The target is the bleomycin resistance protein from a Saprospiraceae bacterium.

Target sequence: MSEIQFSHSVPFLPTADISATIDFYQEKLNFEDLWIWDDPPTVIRVGRGPVKFLFSLEPDHPVLNKGFDIMIFLRGIDQLYDELTERNTKFSAPLEKKPWGIWEFAVQDNNGYFLRFAEEK

Starting nanobody, numbered sequentially: QVQLQESGGGLVQAGGSLRLSCAASGNISSIFAIGWYRQAPGKEREFVAGILGGKINYADSVKGRFTISRDNAKNTVYLQMNSLKPEDTAVYYCAALSSSFLYEYWGQGTQVTVSS

The two are predicted to dock like this:
């Protein structure tokens, strides 16, 4: 048998509102990739480049107000920060260099999930 | 890595039928879900029918009128559309999601026009 080789992971998260989640990810984050299952939709996948999230409809799922962080690494964080600023995206944390030496900013989505964007050196 | 090619669209009178075909080629073993979507002018693309594993789902608006099927020997998925209505007028797309969930593949679309 071949060696164990991990490939990737894809967060699969509940949402109480698929339509609002599509709107947030497309309009506020420029996640243009969209796959929809069923009508009315019960599962979606949103994405931008290699970053993909699945969302499943859970109508009674509460909006999260406690930290649950997903880190997304990229190159070009200054350009992304400027792009999202022009989209009137609200930042839960501004772009800054953290004590561990990495430039980061954060956005809280419509479901309460925190997306931490981090510059890859 | 996967190519999808639709065919079978056209103009049909209300109450008529059409059969769409979607031929898949390339790394087809990597397909997790495959199905049909449609987009009418000025409207968002919507799910019509799909196959995921052995499960088939239909949009409520087409249940009882449309049937999705596949021929594994030809790597082709079909959409049989019966009792067509003017509301079914749209560009119909074949689409697939890879088993890694990283990739989606779309055909170029085929126009279906249903005249009253």
């Amino acid at each position: 048998m071949s060696e164990i080789q991990f490939s990737h992971s894809v967060p699969f998260l509940p949402t109480a509102d698929i339509s609002a989640t599509i709107d947030f990810y497309q309009e506020k984050l420029n996640f243009e990739d969209l796959w929809i299952w069923d009508d009315p939709p019960t599962v979606i996948r949103v994405g931008r480049g290699p970053v993909k999230f699945l969302f499943s409809l859970e109508p009674d799922h509460p909006v999260l107000n406690k930290g649950f962080d997903i880190m997304i690494f990229l190159r070009g964080i200054d350009q992304l920060y400027d792009e999202l600023t022009e989209r009137n995206t609200k930042f839960s944390a501004p772009l800054e260099k953290k004590p561990w030496g990495i430039w980061e900013f954060a956005v809280q989505d419509n479901n309460g999930y925190f997306l931490r964007f981090a510059e890859e050196k | 890595q996967v190519q999808l090619q639709e065919s079978g669209g056209g103009l049909v009178q209300a109450g008529g039928s059409l059969r769409l075909s979607c031929a898949a080629s390339g790394n087809i073993s990597s397909i997790f879900a495959i199905g049909w979507y449609r987009q009418a002018p000025g409207k968002e693309r919507e799910f019509v029918a799909g196959i995921l594993g052995g499960k088939i789902n239909y949009a409520d608006s087409v249940k009882g009128r449309f049937t999705i099927s596949r021929d594994n020997a030809k790597n082709t998925v079909y959409l049989q559309m019966n009792s067509l209505k003017p509301e079914d007028t749209a560009v119909y797309y074949c689409a697939a999601l890879s088993s890694s969930f990283l990739y989606e593949y779309w055909g170029q679309g085929t126009q279906v026009t249903v005249s009253s």

All structures and binding effects here come from computation rather than experiment.

## Gly50→Ala/Tyr58→Trp/Phe101→Leu

The binder's Gly50 and Tyr58 graze the target's Trp37 and Asp38, respectively. Its Phe101 packs on target Leu54 and hydrogen-bonds through its backbone to target Arg45. This variant is computed to be strongly unfavorable. No reliable pose emerges, and no single mutation can be blamed.

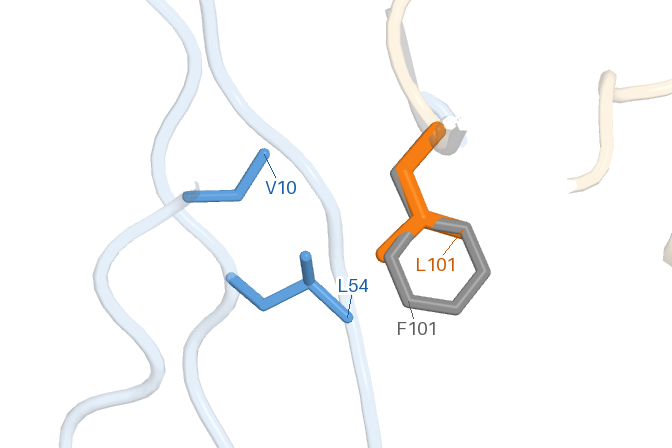
Phe101→Leu with target Val10 and Leu54; close-ups show the old side chain in gray, the new in orange and target residues in blue. The close-ups each come from a single predicted structure, whose polar contacts are dashed; some don't hold up in repeat predictions, and the text doesn't count them.

## Ala33→Leu

Ala33, in the binder's CDR1, lightly touches the target's Trp35 and Trp37. The mutation is computed to be unfavorable. Leucine packs on both rings, so the contacts alone don't explain the result, though the space may suit a smaller residue.

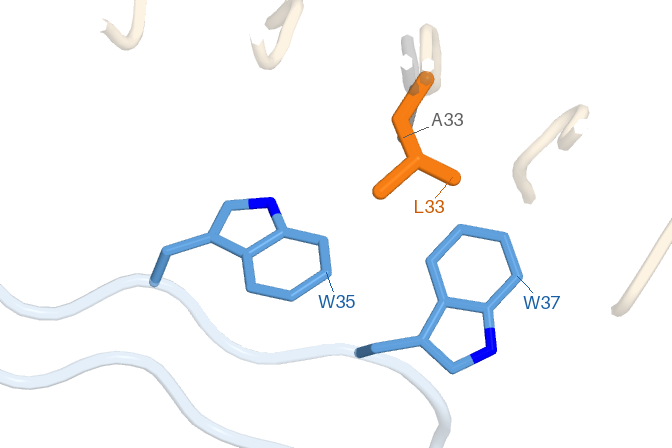
Ala33→Leu beside target Trp35 and Trp37.

## Ser100→Asn/Leu102→Glu

In CDR3, Ser100 makes a backbone hydrogen bond to target His8, while Leu102 packs on His8 and bonds through its backbone to target Arg45. The pair is computed to be unfavorable. Those contacts survive, and Asn100 adds packing on His8. One possible cost is partly burying a charge where leucine sat.

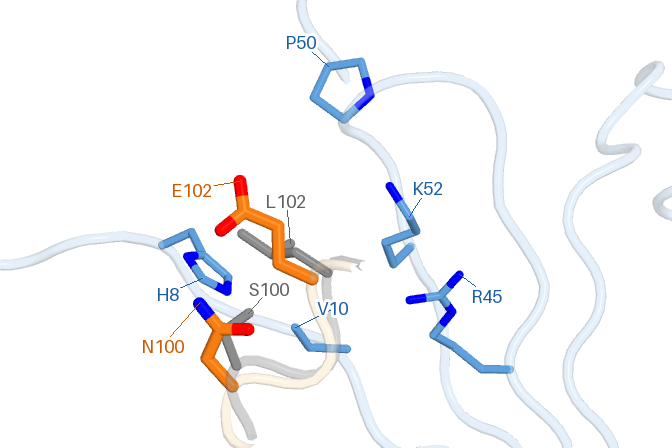
Ser100→Asn/Leu102→Glu with target His8, Val10, Arg45, Pro50 and Lys52.

## Gly50→Val/Glu104→Trp

Gly50 skims target Trp37, and Glu104 forms a salt bridge with target Arg45 while lying near the like-charged target Asp33. Computation finds this variant strongly unfavorable. It has no dependable pose. Tryptophan cannot keep the salt bridge, although valine may also crowd position 50.

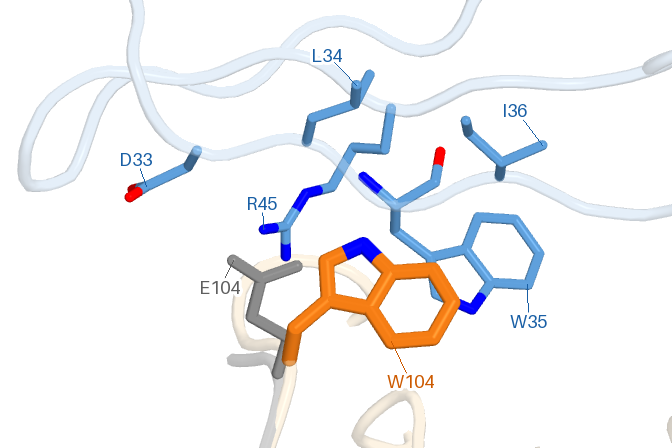
Glu104→Trp, laid onto the template's pose, with target Asp33, Leu34, Trp35, Ile36 and Arg45.

## Leu52→Ile/Asn57→Glu

Both CDR2 residues pack on target Trp37, and Asn57 also hydrogen-bonds to target Asp38. The combination is computed to be highly unfavorable. The pose becomes uncertain. Repulsion between glutamate and Asp38 is plausible, but isoleucine's branching could matter too.

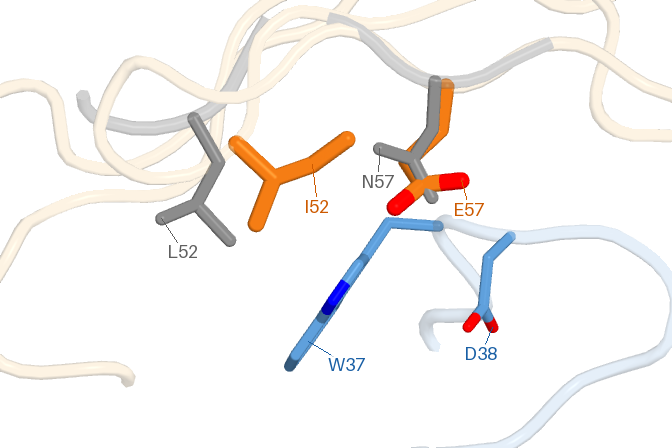
Leu52→Ile/Asn57→Glu near target Trp37 and Asp38.

## Glu104→Asp

Glu104 pairs with the target's Arg45 and sits close to its Asp33. Shortening the side chain is computed to be favorable, and this variant becomes the template. Aspartate keeps the salt bridge while standing clear of Asp33 in this model, which may ease repulsion.

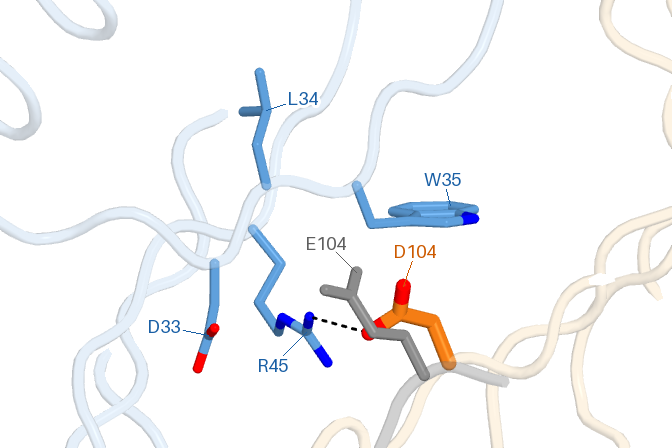
Glu104→Asp with target Asp33, Leu34, Trp35 and Arg45.

## Tyr103→Phe

The binder's Tyr103 only brushes target Arg45. Removing its hydroxyl is computed to be about neutral, so the template keeps tyrosine. Phenylalanine makes the same faint contact, suggesting the hydroxyl does little in this template.

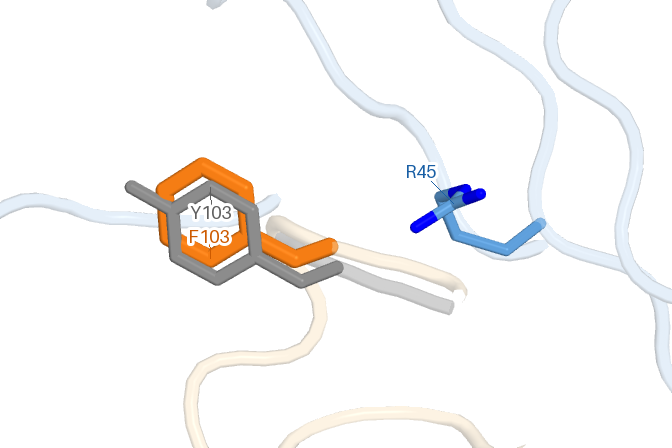
Tyr103→Phe beside target Arg45.

## Leu52→Met/Phe101→Thr/Leu102→Trp

Leu52 packs on target Trp37, Phe101 on target Leu54 and Leu102 on target His8, with Phe101 also making a backbone bond to target Arg45. Together the mutations are computed to be favorable, and all three enter the template.

Met52 reaches both Trp35 and Trp37 of the target. Thr101 merely grazes target Lys52, while Trp102 spreads across the target's His8, Val10, Lys52 and Leu54, hydrogen-bonds to His8 and makes a backbone bond to Arg45. The large ring seems to take over Phe101's role, though no mutation is tested alone.

Elsewhere, the binder's Ala33 now packs on both target tryptophans and its Asp104 on Trp35. Backbone bonds from Ser100 to target His8 and from Asp60 to target Asp39 disappear.

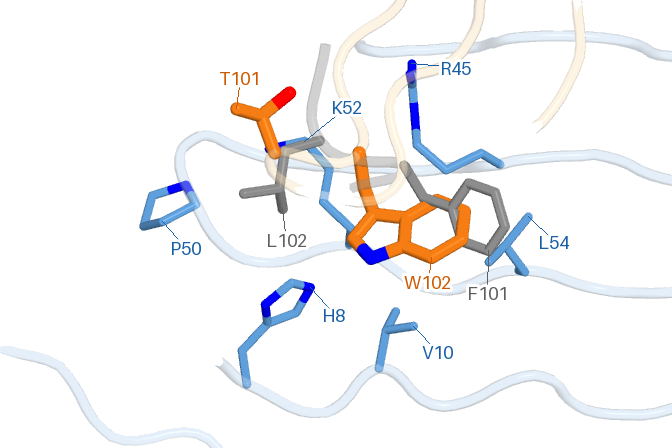
Phe101→Thr/Leu102→Trp with target His8, Val10, Arg45, Pro50, Lys52 and Leu54.

## Asp104→Tyr

The template's Asp104 rests against target Trp35 and forms the salt bridge with Arg45. Tyrosine is computed to be strongly unfavorable. No trustworthy pose results, probably because the charge is gone, the ring is too large, or both.

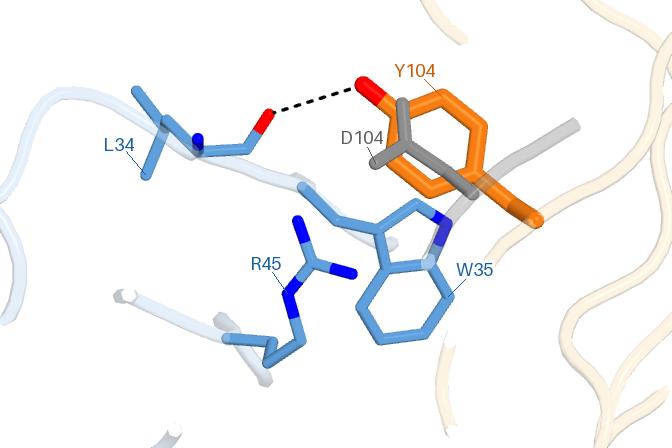
Asp104→Tyr with target Leu34, Trp35 and Arg45.

## Asp104→Trp

The same aspartate, touching the target's Trp35 and Arg45, now becomes tryptophan. The computed effect is highly unfavorable. The pose is again unresolved, and because this mutation stands alone, it suggests that a bulky neutral ring is a poor substitute for the acid.

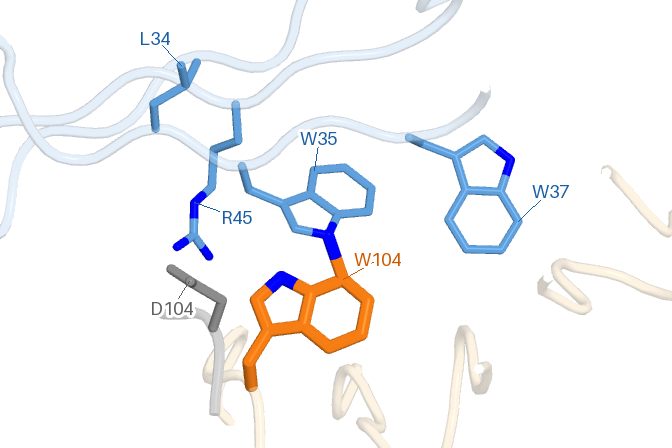
Asp104→Trp with target Leu34, Trp35, Trp37 and Arg45.

## Ser100→Phe

In the current template, Ser100 makes only glancing contact with target His8. Phenylalanine here is computed to be very unfavorable. It just brushes the target's Ser7 and His8, which doesn't explain so large an effect. Perhaps the ring disturbs the CDR3 loop.

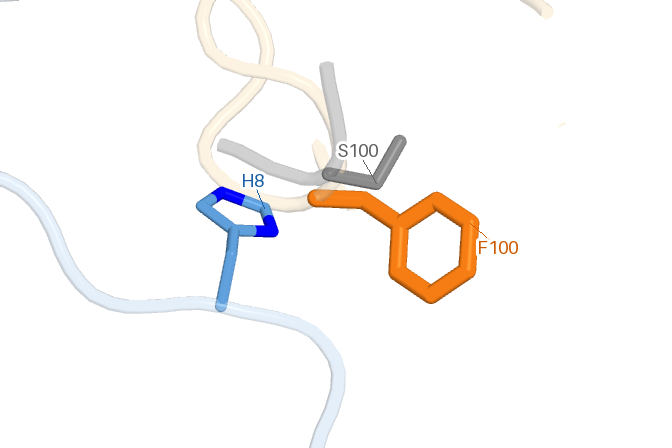
Ser100→Phe beside target His8.

## Ala59→Arg/Asp104→Phe

Ala59 packs on target Asp39, and Asp104 contacts target Trp35 and Arg45. This variant is computed to be strongly unfavorable. Arg59 gains a salt bridge to Asp39, but Phe104 keeps only the Trp35 packing. The binder's Ala33 and Met52 also lose their packing on Trp35, and Asn57 on target Trp37. Given the other aromatics tried at 104, phenylalanine is the likelier cause.

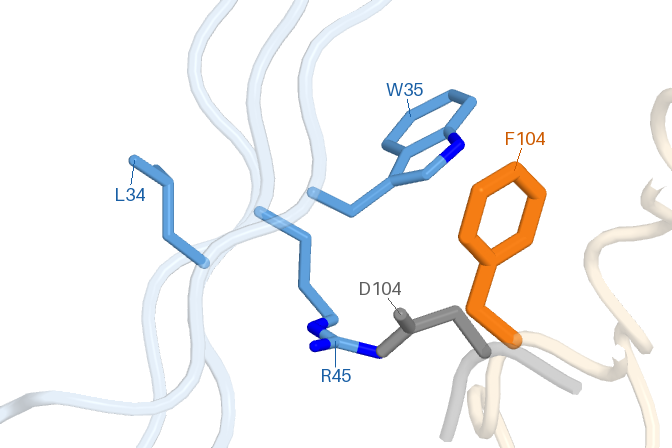
Asp104→Phe with target Leu34, Trp35 and Arg45.

## Ile34→Glu/Tyr58→Asn/Ser99→Arg

The binder's Ile34 and Tyr58 lightly touch target Trp37 and Asp38, respectively, and Ser99 makes a backbone hydrogen bond to target His8. The set is computed to be highly unfavorable. No convincing pose is found. Position 34 usually points into a nanobody's core, so glutamate might disrupt the fold, though the cause isn't isolated.

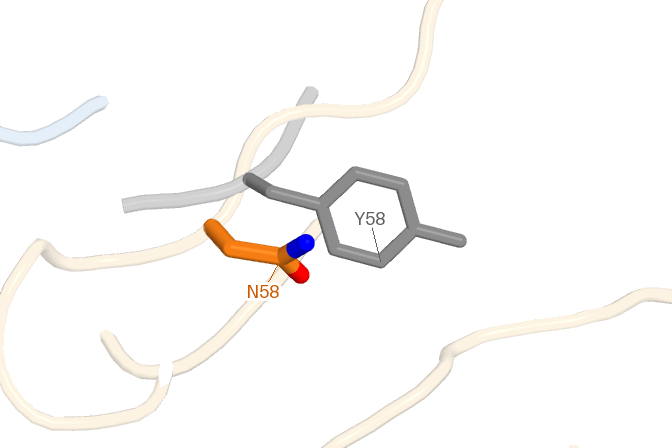
Tyr58→Asn, with no target residue close enough to draw.

## Leu97→Tyr/Ser100→Thr/Tyr103→Thr

Leu97 packs on target Trp35, and Ser100 grazes target His8. In this template, Tyr103 packs on the target's Lys52 and hydrogen-bonds to its Gly49 backbone. These CDR3 mutations are computed to be strongly unfavorable. With no settled pose to inspect, crowding of Trp35 by Tyr97 is only one possibility.

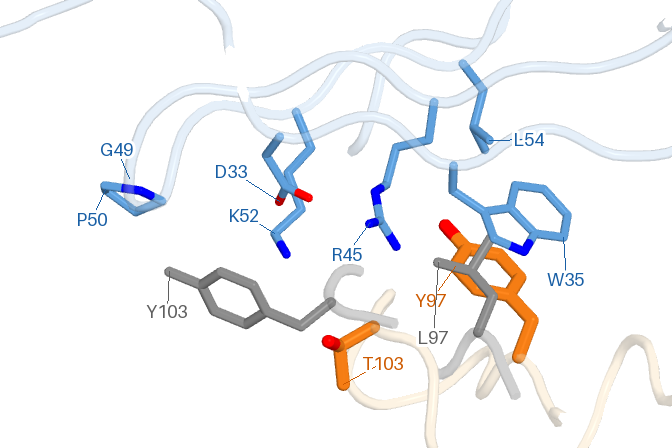
Leu97→Tyr/Tyr103→Thr with target Asp33, Trp35, Arg45, Gly49, Pro50, Lys52 and Leu54.

## Asn57→Gly

Asn57 packs on the target's Trp37 and Asp38 and hydrogen-bonds to Asp38. Deleting its side chain is computed to be roughly neutral, and the template is unchanged. Glycine hardly touches either residue, but Met52 shifts from target Trp35 to Val43, and Asp60 regains a backbone bond to target Asp39. The asparagine's hydrogen bond appears dispensable.

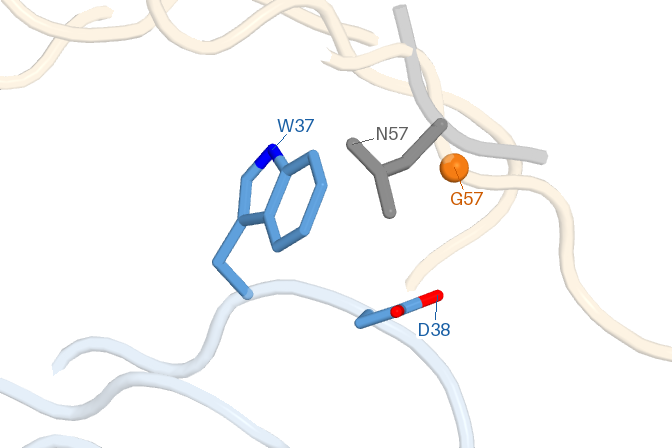
Asn57→Gly near target Trp37 and Asp38.

## Ser99→Ala/Tyr103→Lys

Ser99 bonds through its backbone to target His8, while Tyr103 contacts target Gly49 and Lys52. The computed outcome is unfavorable. Ala99 has no lasting target contact, Trp102 loses its hydrogen bond to His8, and Lys103 only skims the target's Arg45 and Lys52. A looser hold on His8, or a positive charge beside two others, could be responsible.

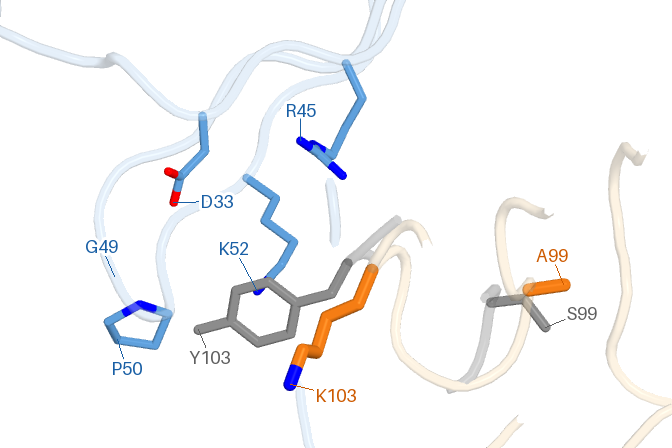
Ser99→Ala/Tyr103→Lys with target Asp33, Arg45, Gly49, Pro50 and Lys52.

## Asn57→Tyr/Tyr103→Gln

Asn57 lies against target Trp37 and Asp38, hydrogen-bonding to the latter, and Tyr103 touches target Gly49 and Lys52. This pair is computed to be favorable and joins the template. Tyr57 packs on Trp37 and Asp38 without the hydrogen bond, and Gln103 only brushes the target's Asp33, Arg45 and Lys52. Tyrosine's broader face may help, but neither mutation is isolated. Asp104 is now close to Asp33, so that proximity seems tolerable.

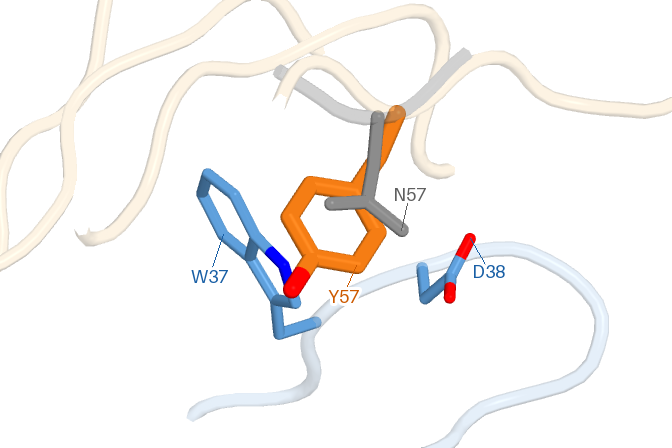
Asn57→Tyr beside target Trp37 and Asp38.

## What this target wants

The best design carries Leu52→Met/Asn57→Tyr/Phe101→Thr/Leu102→Trp/Tyr103→Gln/Glu104→Asp. It is computed to be far more favorable than the starting nanobody, with a confidently predicted interface.

Final sequence: QVQLQESGGGLVQAGGSLRLSCAASGNISSIFAIGWYRQAPGKEREFVAGIMGGKIYYADSVKGRFTISRDNAKNTVYLQMNSLKPEDTAVYYCAALSSSTWQDYWGQGTQVTVSS

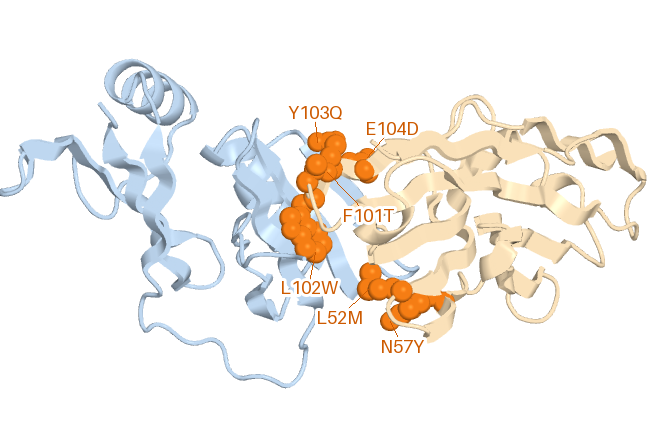
The final complex, with the target in pale blue, the binder in pale orange and the changed side chains as orange spheres.

The predictions favor covering the target's Trp35 and Trp37 with hydrophobic and aromatic side chains, supplied by the binder's Ala33, Phe47, Met52, Tyr57 and Leu97. Framework Tyr37 adds hydrogen bonds to target Trp35 and the Ile36 backbone, while Ala59 rests on target Asp39.

In CDR3, they favor a short acid at 104 to pair with target Arg45. The best design also combines threonine at 101 with tryptophan at 102, whose ring covers the target's His8, Val10, Lys52 and Leu54 while its backbone bonds to Arg45.

The clearest things to avoid are aromatics at binder position 104, phenylalanine at 100 and leucine at 33. Glutamate at 34, 57 or 102 and lysine at 103 are suspect too, but appear only alongside other mutations. Extra contact is not enough in these predictions: leucine at 33 adds packing and is still computed to be unfavorable.